# Side-chain edits at a nanobody interface with a bacterial DUF4412 protein

Target, a bacterial DUF4412 domain-containing protein (possibly a single domain of it): MLVIITLAGWLGAGLAQAGEFSALTLTREREATVPGKIYVKDAKMRQEFSDEEGRTITILRPDKKVIWVILPQSRIYMEVPLKAGWPGQFLQIPPNAREKRLVGNERLSGYDTQKYEVSVPARGGLEKQTFWVAAKLGMPIKVVVPARKFSIEYKNIKEGGVADRLFELPPGYQKSTKPALEQ

Starting nanobody: QVQLQESGGGLVQAGGSLRLSCAASGRTLSLYAIGWFRKAPGKEREFVAAILLITDETYYADSVKGRFAFSRDNAKNTVYLQMNSLKPEDTAVYYCVAIHLSHIDRPNNDKYRYWGQGTQVTVSS

Co-folded model of the target and the binder:
């Protein structure tokens, strides 16, 4: 499960309040586990996902109102408009969450977190989600959604030292305007 | 391995609607594109629509734009194709396809595609 980014201005403001950091990510979705990395700086976010098929990189640029999807094996990128809407439940507890309940405290990856259970409106009713929020970083560092058999956790978190070039397009990549599924 | 199961086909009169489902199992589809192709007798298989699950960006063949629309249910790992204003020329077997984004723009990417078994859509005049 990947972060869905739908609000350029709102997501940008939320990430601008988050710290500058990098981390390893471990995403579980059903039977799959996908290791990756996340980088956050100046309201920009880079996520890298690696599995047995290859690497996929996303770069959120709220200042440009786009998401870049970078595909190293094809040496292409796609530019997708950053649409208005909820920036994704993995960057904060959704504002439309109901029944938000602090259920405990837990130290994860060297950070003190507050564990919240929430119910989020979703297709077909309410969906239970659990967030471990690290106040020092201004965002959750673990999320579990049982109905989707989904979790993501940040590990080996390092504050600062995030290079600006990580949020730029790599040289030598070609822009693709639609996927080559039509062939 | 990604396994795909289509459903929702059937017989409908022209102007009617159907909703196709593509249920996936095996792997997370977040790093995949999911699409639909259709095959009518005597015609080559043609592209219908696709969605990039990482961004929800959608793509439609010109012949179906404005009539067909995607939606999805992440809890069931299912993508839906709502087909409205159906025409007799939409009659075909519809196949769901999945491909990992790492392979999506590579030449000869057919060998990386996972296909469902197909579901028949018949539109009577």

The site comprised a face of the target's strands, including Phe49, Thr56, Leu71, Met78 and Val80, the neighbouring loops, and the C-terminal tail around Pro179 and Leu181. The binder's CDR1 lay near target Glu29 and Phe49, CDR2 covered Met78 and Val80, and CDR3 reached from the acidic Asp51–Glu53 stretch to the tail.

All structures and binding outcomes here were computed, and none was measured. Each mutant was made from, and compared with, the best design so far, called the incumbent. Edits always refer to the binder, which is numbered sequentially rather than by an antibody scheme.

## p.Glu57Tyr

There was reason to expect that p.Glu57Tyr would strengthen binding. In CDR2, Glu57 had rested against target Val80 and formed a salt bridge with Lys83. Tyrosine gave up the bridge but covered both Val80 and Pro81, suggesting that this nonpolar patch suited a ring better than a charge. The mutant became the incumbent.

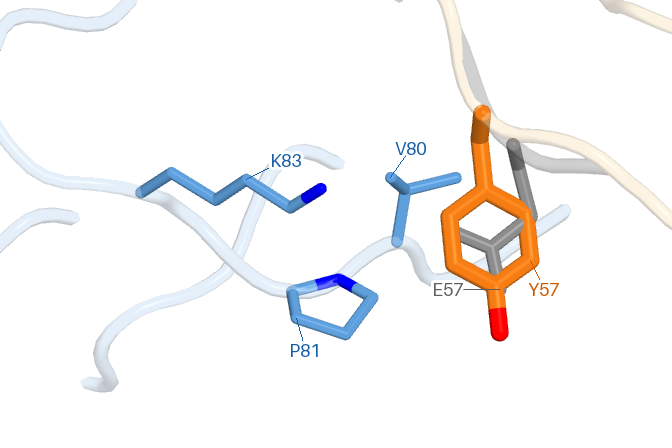
The p.Glu57Tyr edit beside target Val80, Pro81 and Lys83, with the old side chain gray, the new one orange and target residues blue. Here and below, any dashes link polar atoms that lie close in one sampled model; the discussion ignores those that don't recur across predictions.

## p.Thr55Val/p.Ser102Ala

The predicted effect of p.Thr55Val/p.Ser102Ala was improved target engagement. At CDR2 position 55, valine kept threonine's contact with target Trp86 and exchanged Val80 for Val69. In CDR3, Ser102 had hydrogen-bonded to target Gln73 and Ser74, whereas alanine lay against Glu53 and Gly54. Removing a hydroxyl from the greasy surroundings of position 55 may have helped, but neither edit was tried alone. Both were carried forward.

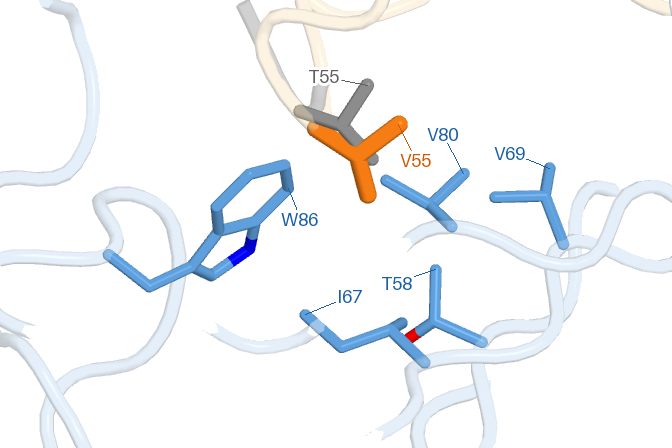
The p.Thr55Val edit among target Ile67, Val69, Val80 and Trp86.

## p.Leu31Trp

With p.Leu31Trp, the binder likely ranked below the incumbent. Leu31 of CDR1 had nestled among target Val34, Phe49 and Thr56. Tryptophan traded Thr56 for Thr27, and the binder's Ile54 lost its contact with target Thr58. The indole was probably too bulky to sit as leucine had, and Leu31 was retained.

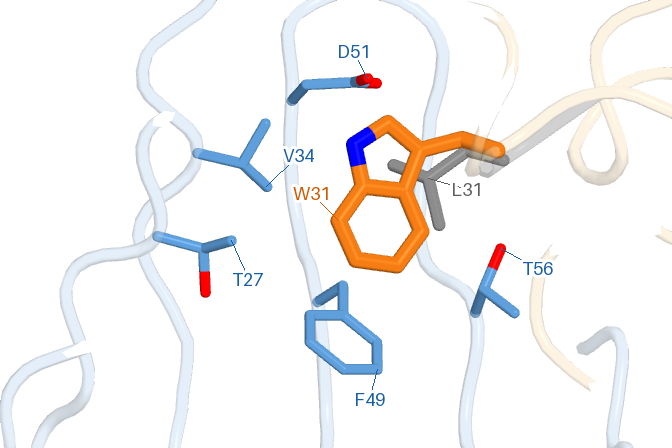
The p.Leu31Trp edit with target Thr27, Val34, Phe49 and Thr56.

## p.Asp105Gly/p.Arg106Gln

The CDR3 pair p.Asp105Gly/p.Arg106Gln was predicted to leave binding about the same. Asp105 had contacted target Ile76 and Pro179 and hydrogen-bonded to Ala180 and Gln183; glycine made only a backbone bond to Gln183. Gln106 grazed target Gln73 and Ser74, where arginine had packed. New contacts between framework Phe47 and the target's tail may have offset these losses. The incumbent stood.

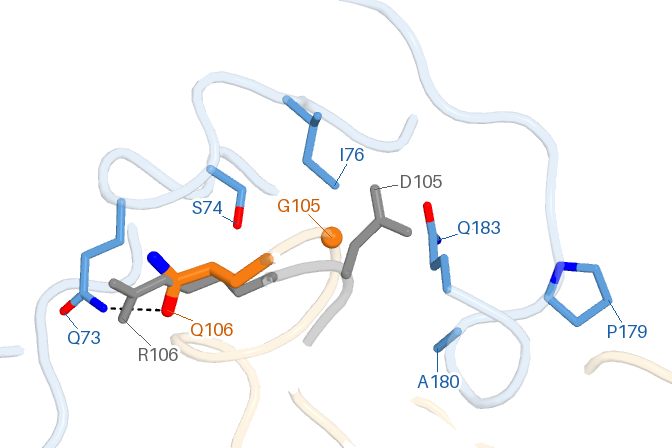
The p.Asp105Gly/p.Arg106Gln edits near target Gln73, Ser74, Ile76, Ala180 and Gln183.

## p.Arg106Gln

If tested alone, p.Arg106Gln would be expected to come out level with the incumbent. Here glutamine preserved the packing against target Gln73 and Ser74 and added a hydrogen bond to the Gln73 backbone. This uncharged polar loop apparently had little need for a positive partner. The edit was not kept.

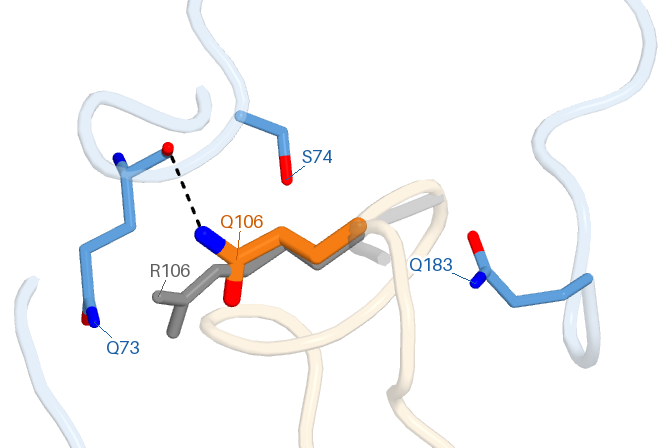
The p.Arg106Gln edit beside target Gln73 and Ser74.

## p.Asn109Ile

In the p.Asn109Ile mutant, modelled recognition of the target was intact. Asn109 of CDR3 had hydrogen-bonded to the backbone of target Gln183, which isoleucine merely brushed. A bond to the very end of a chain, where mobility is common, may have been worth little. The incumbent was unchanged.

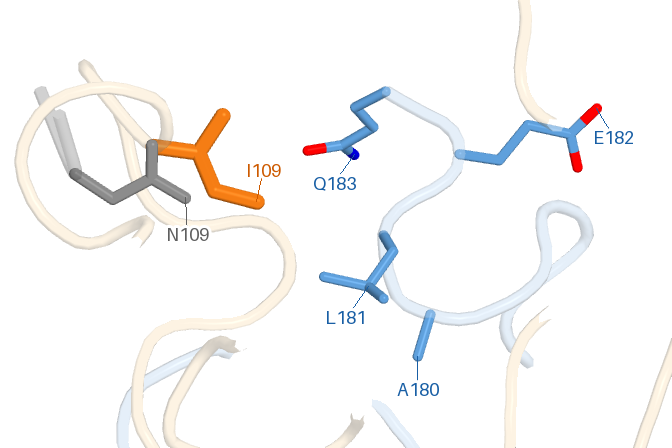
The p.Asn109Ile edit next to target residues Ala180 to Gln183.

## p.Asn108Asp/p.Asn109Gln

There was reason to expect that p.Asn108Asp/p.Asn109Gln would neither strengthen nor weaken binding. Position 108 lost its faint contact with target Gln183, and Gln109 only skimmed Ala180 and Gln183 without the former hydrogen bond. This again suggested that the bond was dispensable. Neither edit was adopted.

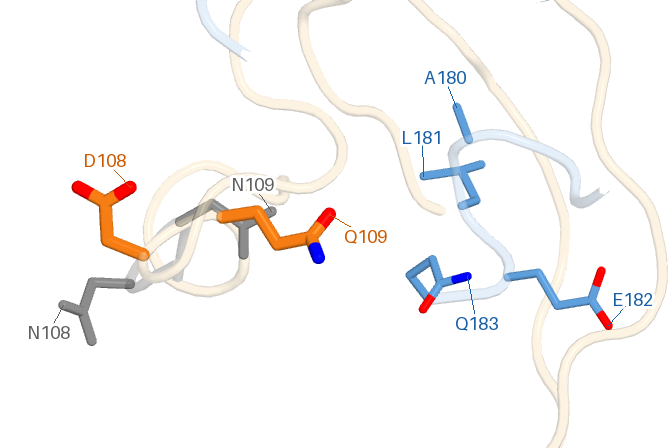
The p.Asn108Asp/p.Asn109Gln edits by the target's tail, Ala180 to Gln183.

## p.Gly26Leu/p.Tyr59Pro

The computed effect of p.Gly26Leu/p.Tyr59Pro was reduced engagement. Gly26 of CDR1 had scarcely reached target Arg30, and leucine found no lasting partner. Tyr59 of CDR2 had lain along target Lys178 and Pro179, hydrogen-bonding to the latter's backbone, and proline lost all of this. That loss, perhaps with distortion of the binder's backbone, was the likelier cause, although it was not isolated. Both edits were dropped.

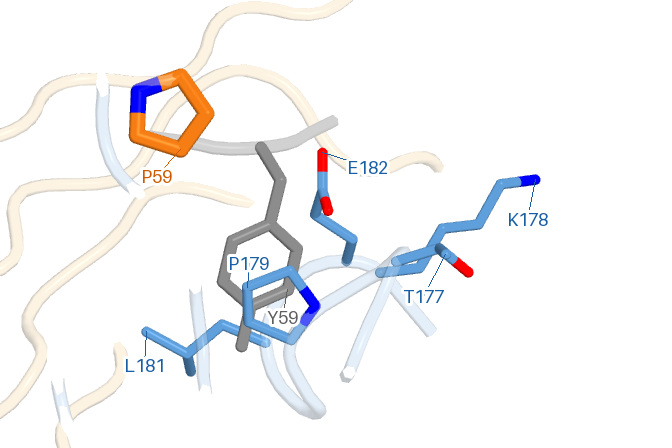
The p.Tyr59Pro edit near target Thr177, Lys178 and Pro179.

## p.Ser30Thr/p.Val55Leu

With p.Ser30Thr/p.Val55Leu, the binder likely fell behind the incumbent. Thr30 in CDR1 kept serine's side-chain hydrogen bond to target Glu29 but lost the backbone one. Leu55 added target Ile67 and Val80 to valine's partners, Val69 and Trp86, so broader contact did not bring a better prediction. Either the lost bond or a strained fit of leucine could have been responsible. The pair was discarded.

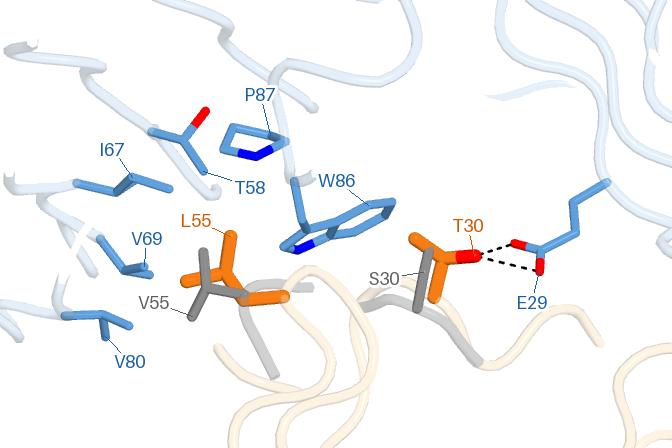
The p.Ser30Thr/p.Val55Leu edits with target Glu29, Ile67, Val69, Val80 and Trp86.

## p.Asp105Arg

The charge reversal p.Asp105Arg made no evident difference to predicted binding. Arginine kept the contact with target Ile76 and replaced aspartate's bonds to Ala180 and Gln183 with bonds to Ser176 and the backbone of Lys178, Pro179 and Glu182. The tail seemed able to accommodate either charge, and the incumbent was retained.

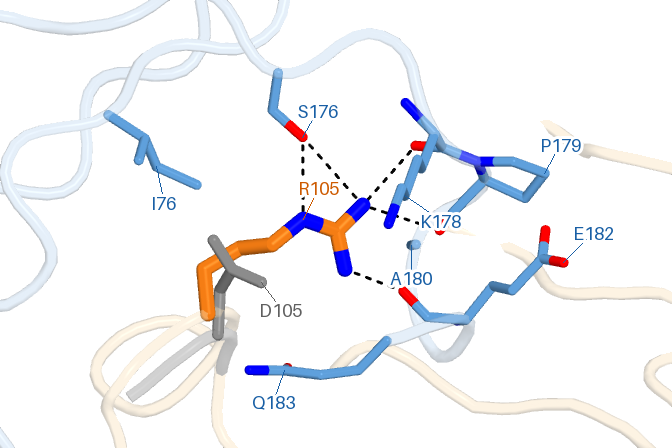
The p.Asp105Arg edit with target Ile76, Ser176, Lys178, Pro179 and Glu182.

## p.Leu31Lys/p.Arg113Pro

If tested, p.Leu31Lys/p.Arg113Pro would be expected to trail the incumbent. Lys31 kept only target Phe49 among leucine's partners, losing Val34 and Thr56. In CDR3, Pro113 abolished arginine's packing and salt bridge with target Glu182. A charge in the largely nonpolar site of position 31 was plausibly costly, but the proline could equally have contributed. Neither edit was kept.

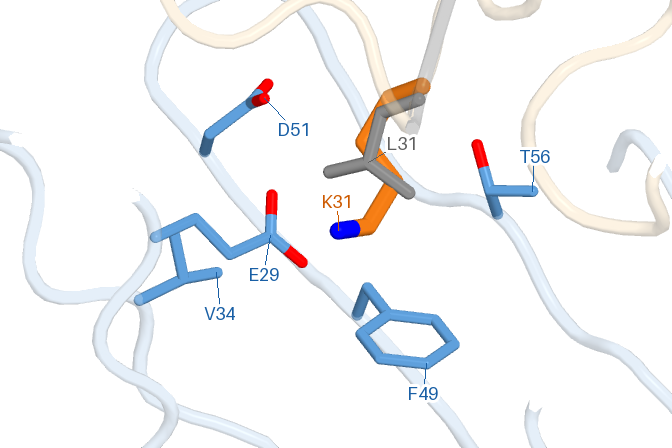
The p.Leu31Lys edit among target Val34, Phe49 and Thr56.

## p.Thr28His/p.Ile34Phe

In the p.Thr28His/p.Ile34Phe mutant, predicted recognition was comparable to the incumbent's. Within CDR1, His28 extended threonine's contact with target Val34 to Ala32 and Asp51, while position 34 remained marginal to target Leu181. Any gain may have been cancelled as binder Leu31 and Leu101 parted from target Thr56 and Leu71, respectively. The incumbent stood.

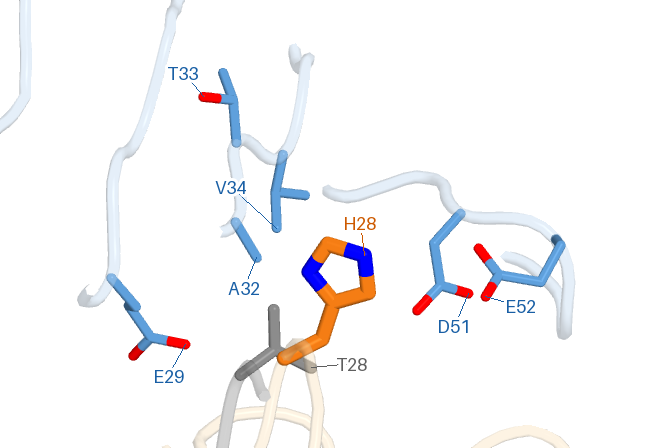
The p.Thr28His edit beside target Ala32, Val34 and Asp51.

## p.Val55Ile/p.Tyr59Arg

There was reason to expect that p.Val55Ile/p.Tyr59Arg would weaken binding. Ile55 kept target Val69 and Trp86, adding Val80 and a backbone hydrogen bond to Trp86. Arg59 left the tyrosine's place on target Lys178 and Pro179 for a salt bridge with Glu182. As with leucine, a larger residue at position 55 accompanied a poorer prediction, but crowding there could not be separated from the loss of the ring. Both edits were dropped.

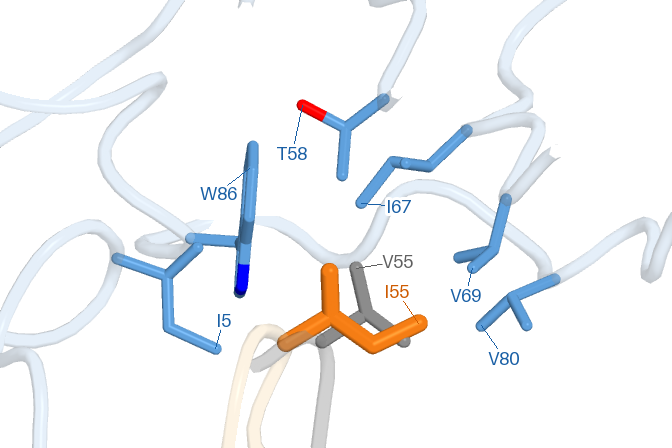
The p.Val55Ile edit among target Ile67, Val69, Val80 and Trp86.

## p.Thr28Gly/p.Asp105Gly

The modelled effect of p.Thr28Gly/p.Asp105Gly was better engagement than the incumbent's. Gly28 gave up target Val34 and only brushed Glu29 and Arg30, while Gly105 again replaced aspartate's network with a backbone bond to target Gln183. Binder Arg27 gained a salt bridge to target Asp51, and Phe47 settled against Pro179 and Leu181.

The glycines may have let their neighbours fit more closely. Gly105 had been neutral alongside Gln106, which pointed toward Gly28 or the combination, though Gly28 was never tried alone. The mutant became the incumbent.

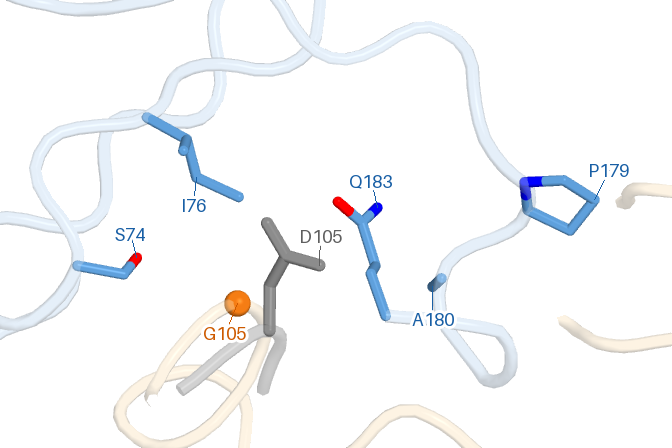
The p.Asp105Gly edit near target Ile76, Pro179, Ala180 and Gln183.

## p.Gly26Pro/p.Tyr59Arg

With p.Gly26Pro/p.Tyr59Arg, the binder likely ranked alongside the incumbent. Pro26 packed against target Glu31 and formed a backbone hydrogen bond with it, where glycine had made only glancing contact. Arg59 lost the tyrosine's contacts with target Lys178 and Ala180, but stayed on Pro179 and bonded to the Thr177 backbone. Tyrosine thus appeared replaceable in this setting, unless Pro26 masked a cost. The pair was not adopted.

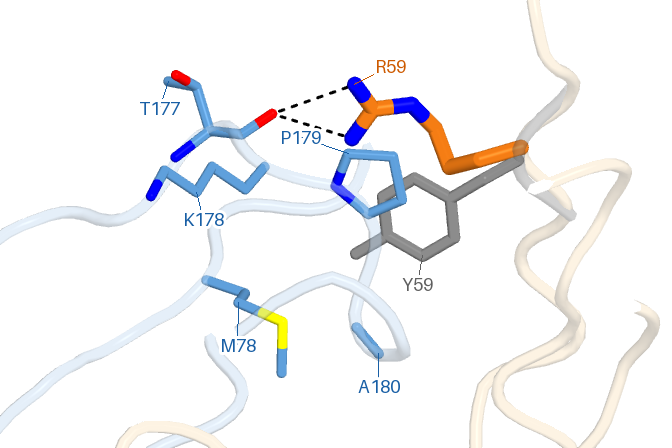
The p.Tyr59Arg edit along target Thr177, Lys178, Pro179 and Ala180.

## p.Leu29Met/p.Asp56Glu

The conservative pair p.Leu29Met/p.Asp56Glu left predicted binding essentially unchanged. CDR1 position 29 remained on the fringe of target Glu29. In CDR2, Glu56 grazed target Lys83 as aspartate had, and also Trp86, without forming a salt bridge. Both positions seemed too peripheral for such small changes to matter, and the incumbent was kept.

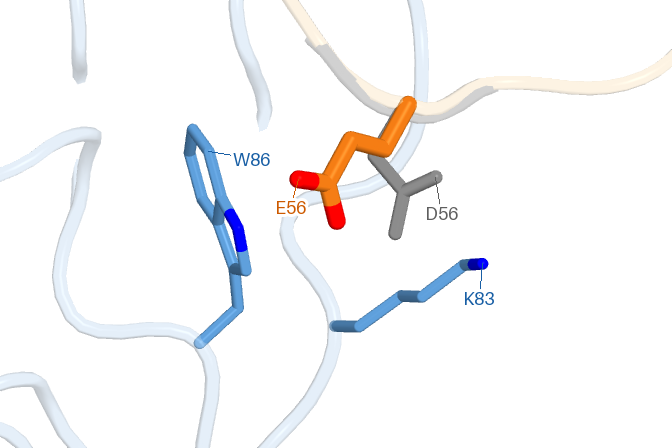
The p.Asp56Glu edit near target Lys83 and Trp86.

## p.Asp56Ser

If tested, p.Asp56Ser should come out level with the incumbent, according to the prediction. Serine lost aspartate's slight contact with target Lys83, and no other contact changed. The nearby opposite charges had apparently contributed little. The edit was not carried forward.

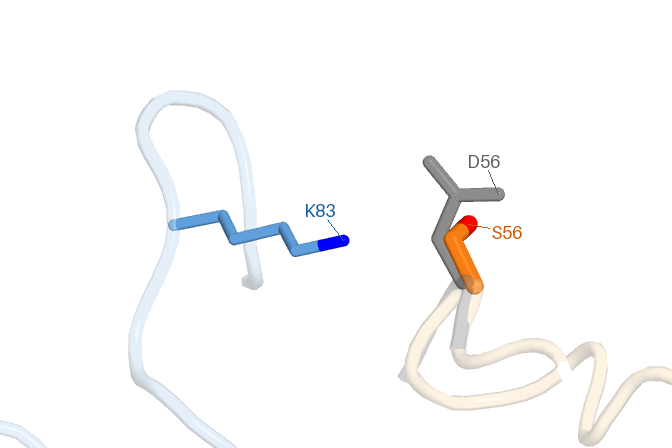
The p.Asp56Ser edit and target Lys83.

## p.Gly35Asp/p.Ala50Tyr

In the p.Gly35Asp/p.Ala50Tyr mutant, computed recognition was about the same. CDR1 position 35 stayed at the margin of target Leu181, and Tyr50 in CDR2 packed against that leucine as alanine had. Binder Phe37 and Phe47 lost Leu181 while Ile104 gained it, suggesting that packing was redistributed with no net benefit. The incumbent remained.

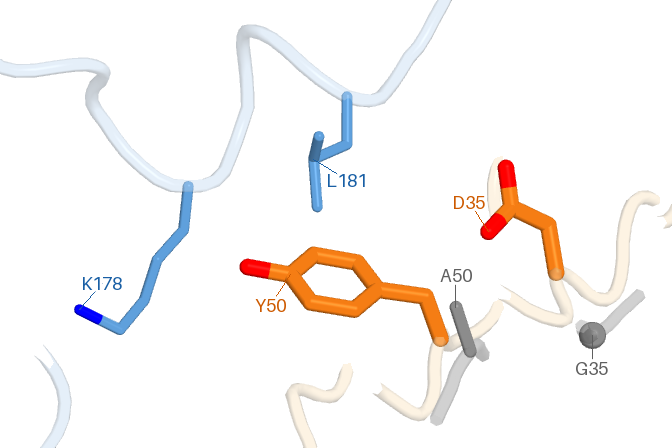
The p.Gly35Asp/p.Ala50Tyr edits near target Lys178 and Leu181.

## Overall best design

The best design carried p.Thr28Gly/p.Thr55Val/p.Glu57Tyr/p.Ser102Ala/p.Asp105Gly. It was predicted to bind far better than the starting nanobody, and its interface was modelled with confidence.

Final sequence: QVQLQESGGGLVQAGGSLRLSCAASGRGLSLYAIGWFRKAPGKEREFVAAILLIVDYTYYADSVKGRFAFSRDNAKNTVYLQMNSLKPEDTAVYYCVAIHLAHIGRPNNDKYRYWGQGTQVTVSS

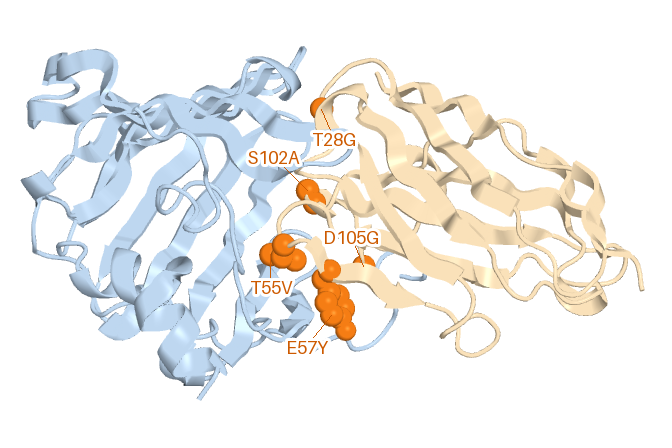
The final complex, with the target pale blue, the binder pale orange and the side chains that differ from the start as orange spheres.

## What the target wants from a binder

The predictions favored close-fitting, largely nonpolar side chains over the target's strands. Binder Leu31 suited target Val34, Phe49 and Thr56; Val55 suited Ile67, Val69 and Val80; and Tyr57 covered Val80 and Pro81, the only improvement traced to a single edit. Binder Phe37, Phe47, Ala50 and Val97 surrounded target Leu181, with Tyr59 along Lys178 to Ala180.

Polar partners served the acidic residues: binder Arg27 paired with target Asp51 and Glu52, His100 and His103 bonded to Asp51 and Glu53, and Ser30 bonded to Glu29. Their individual contributions were not isolated. Small residues at binder positions 28, 102 and 105 were favored in the combinations tried, while positions 56, 106 and 109 tolerated changes of charge or polarity.

The predictions argued most directly against tryptophan at binder position 31. On the weaker evidence of paired edits, they also disfavored lysine there, anything larger than valine at 55, and proline at 59 or 113. Extra contacts or salt bridges did not by themselves improve predicted binding, which appeared to depend more on side chains of the right size and polarity for each patch.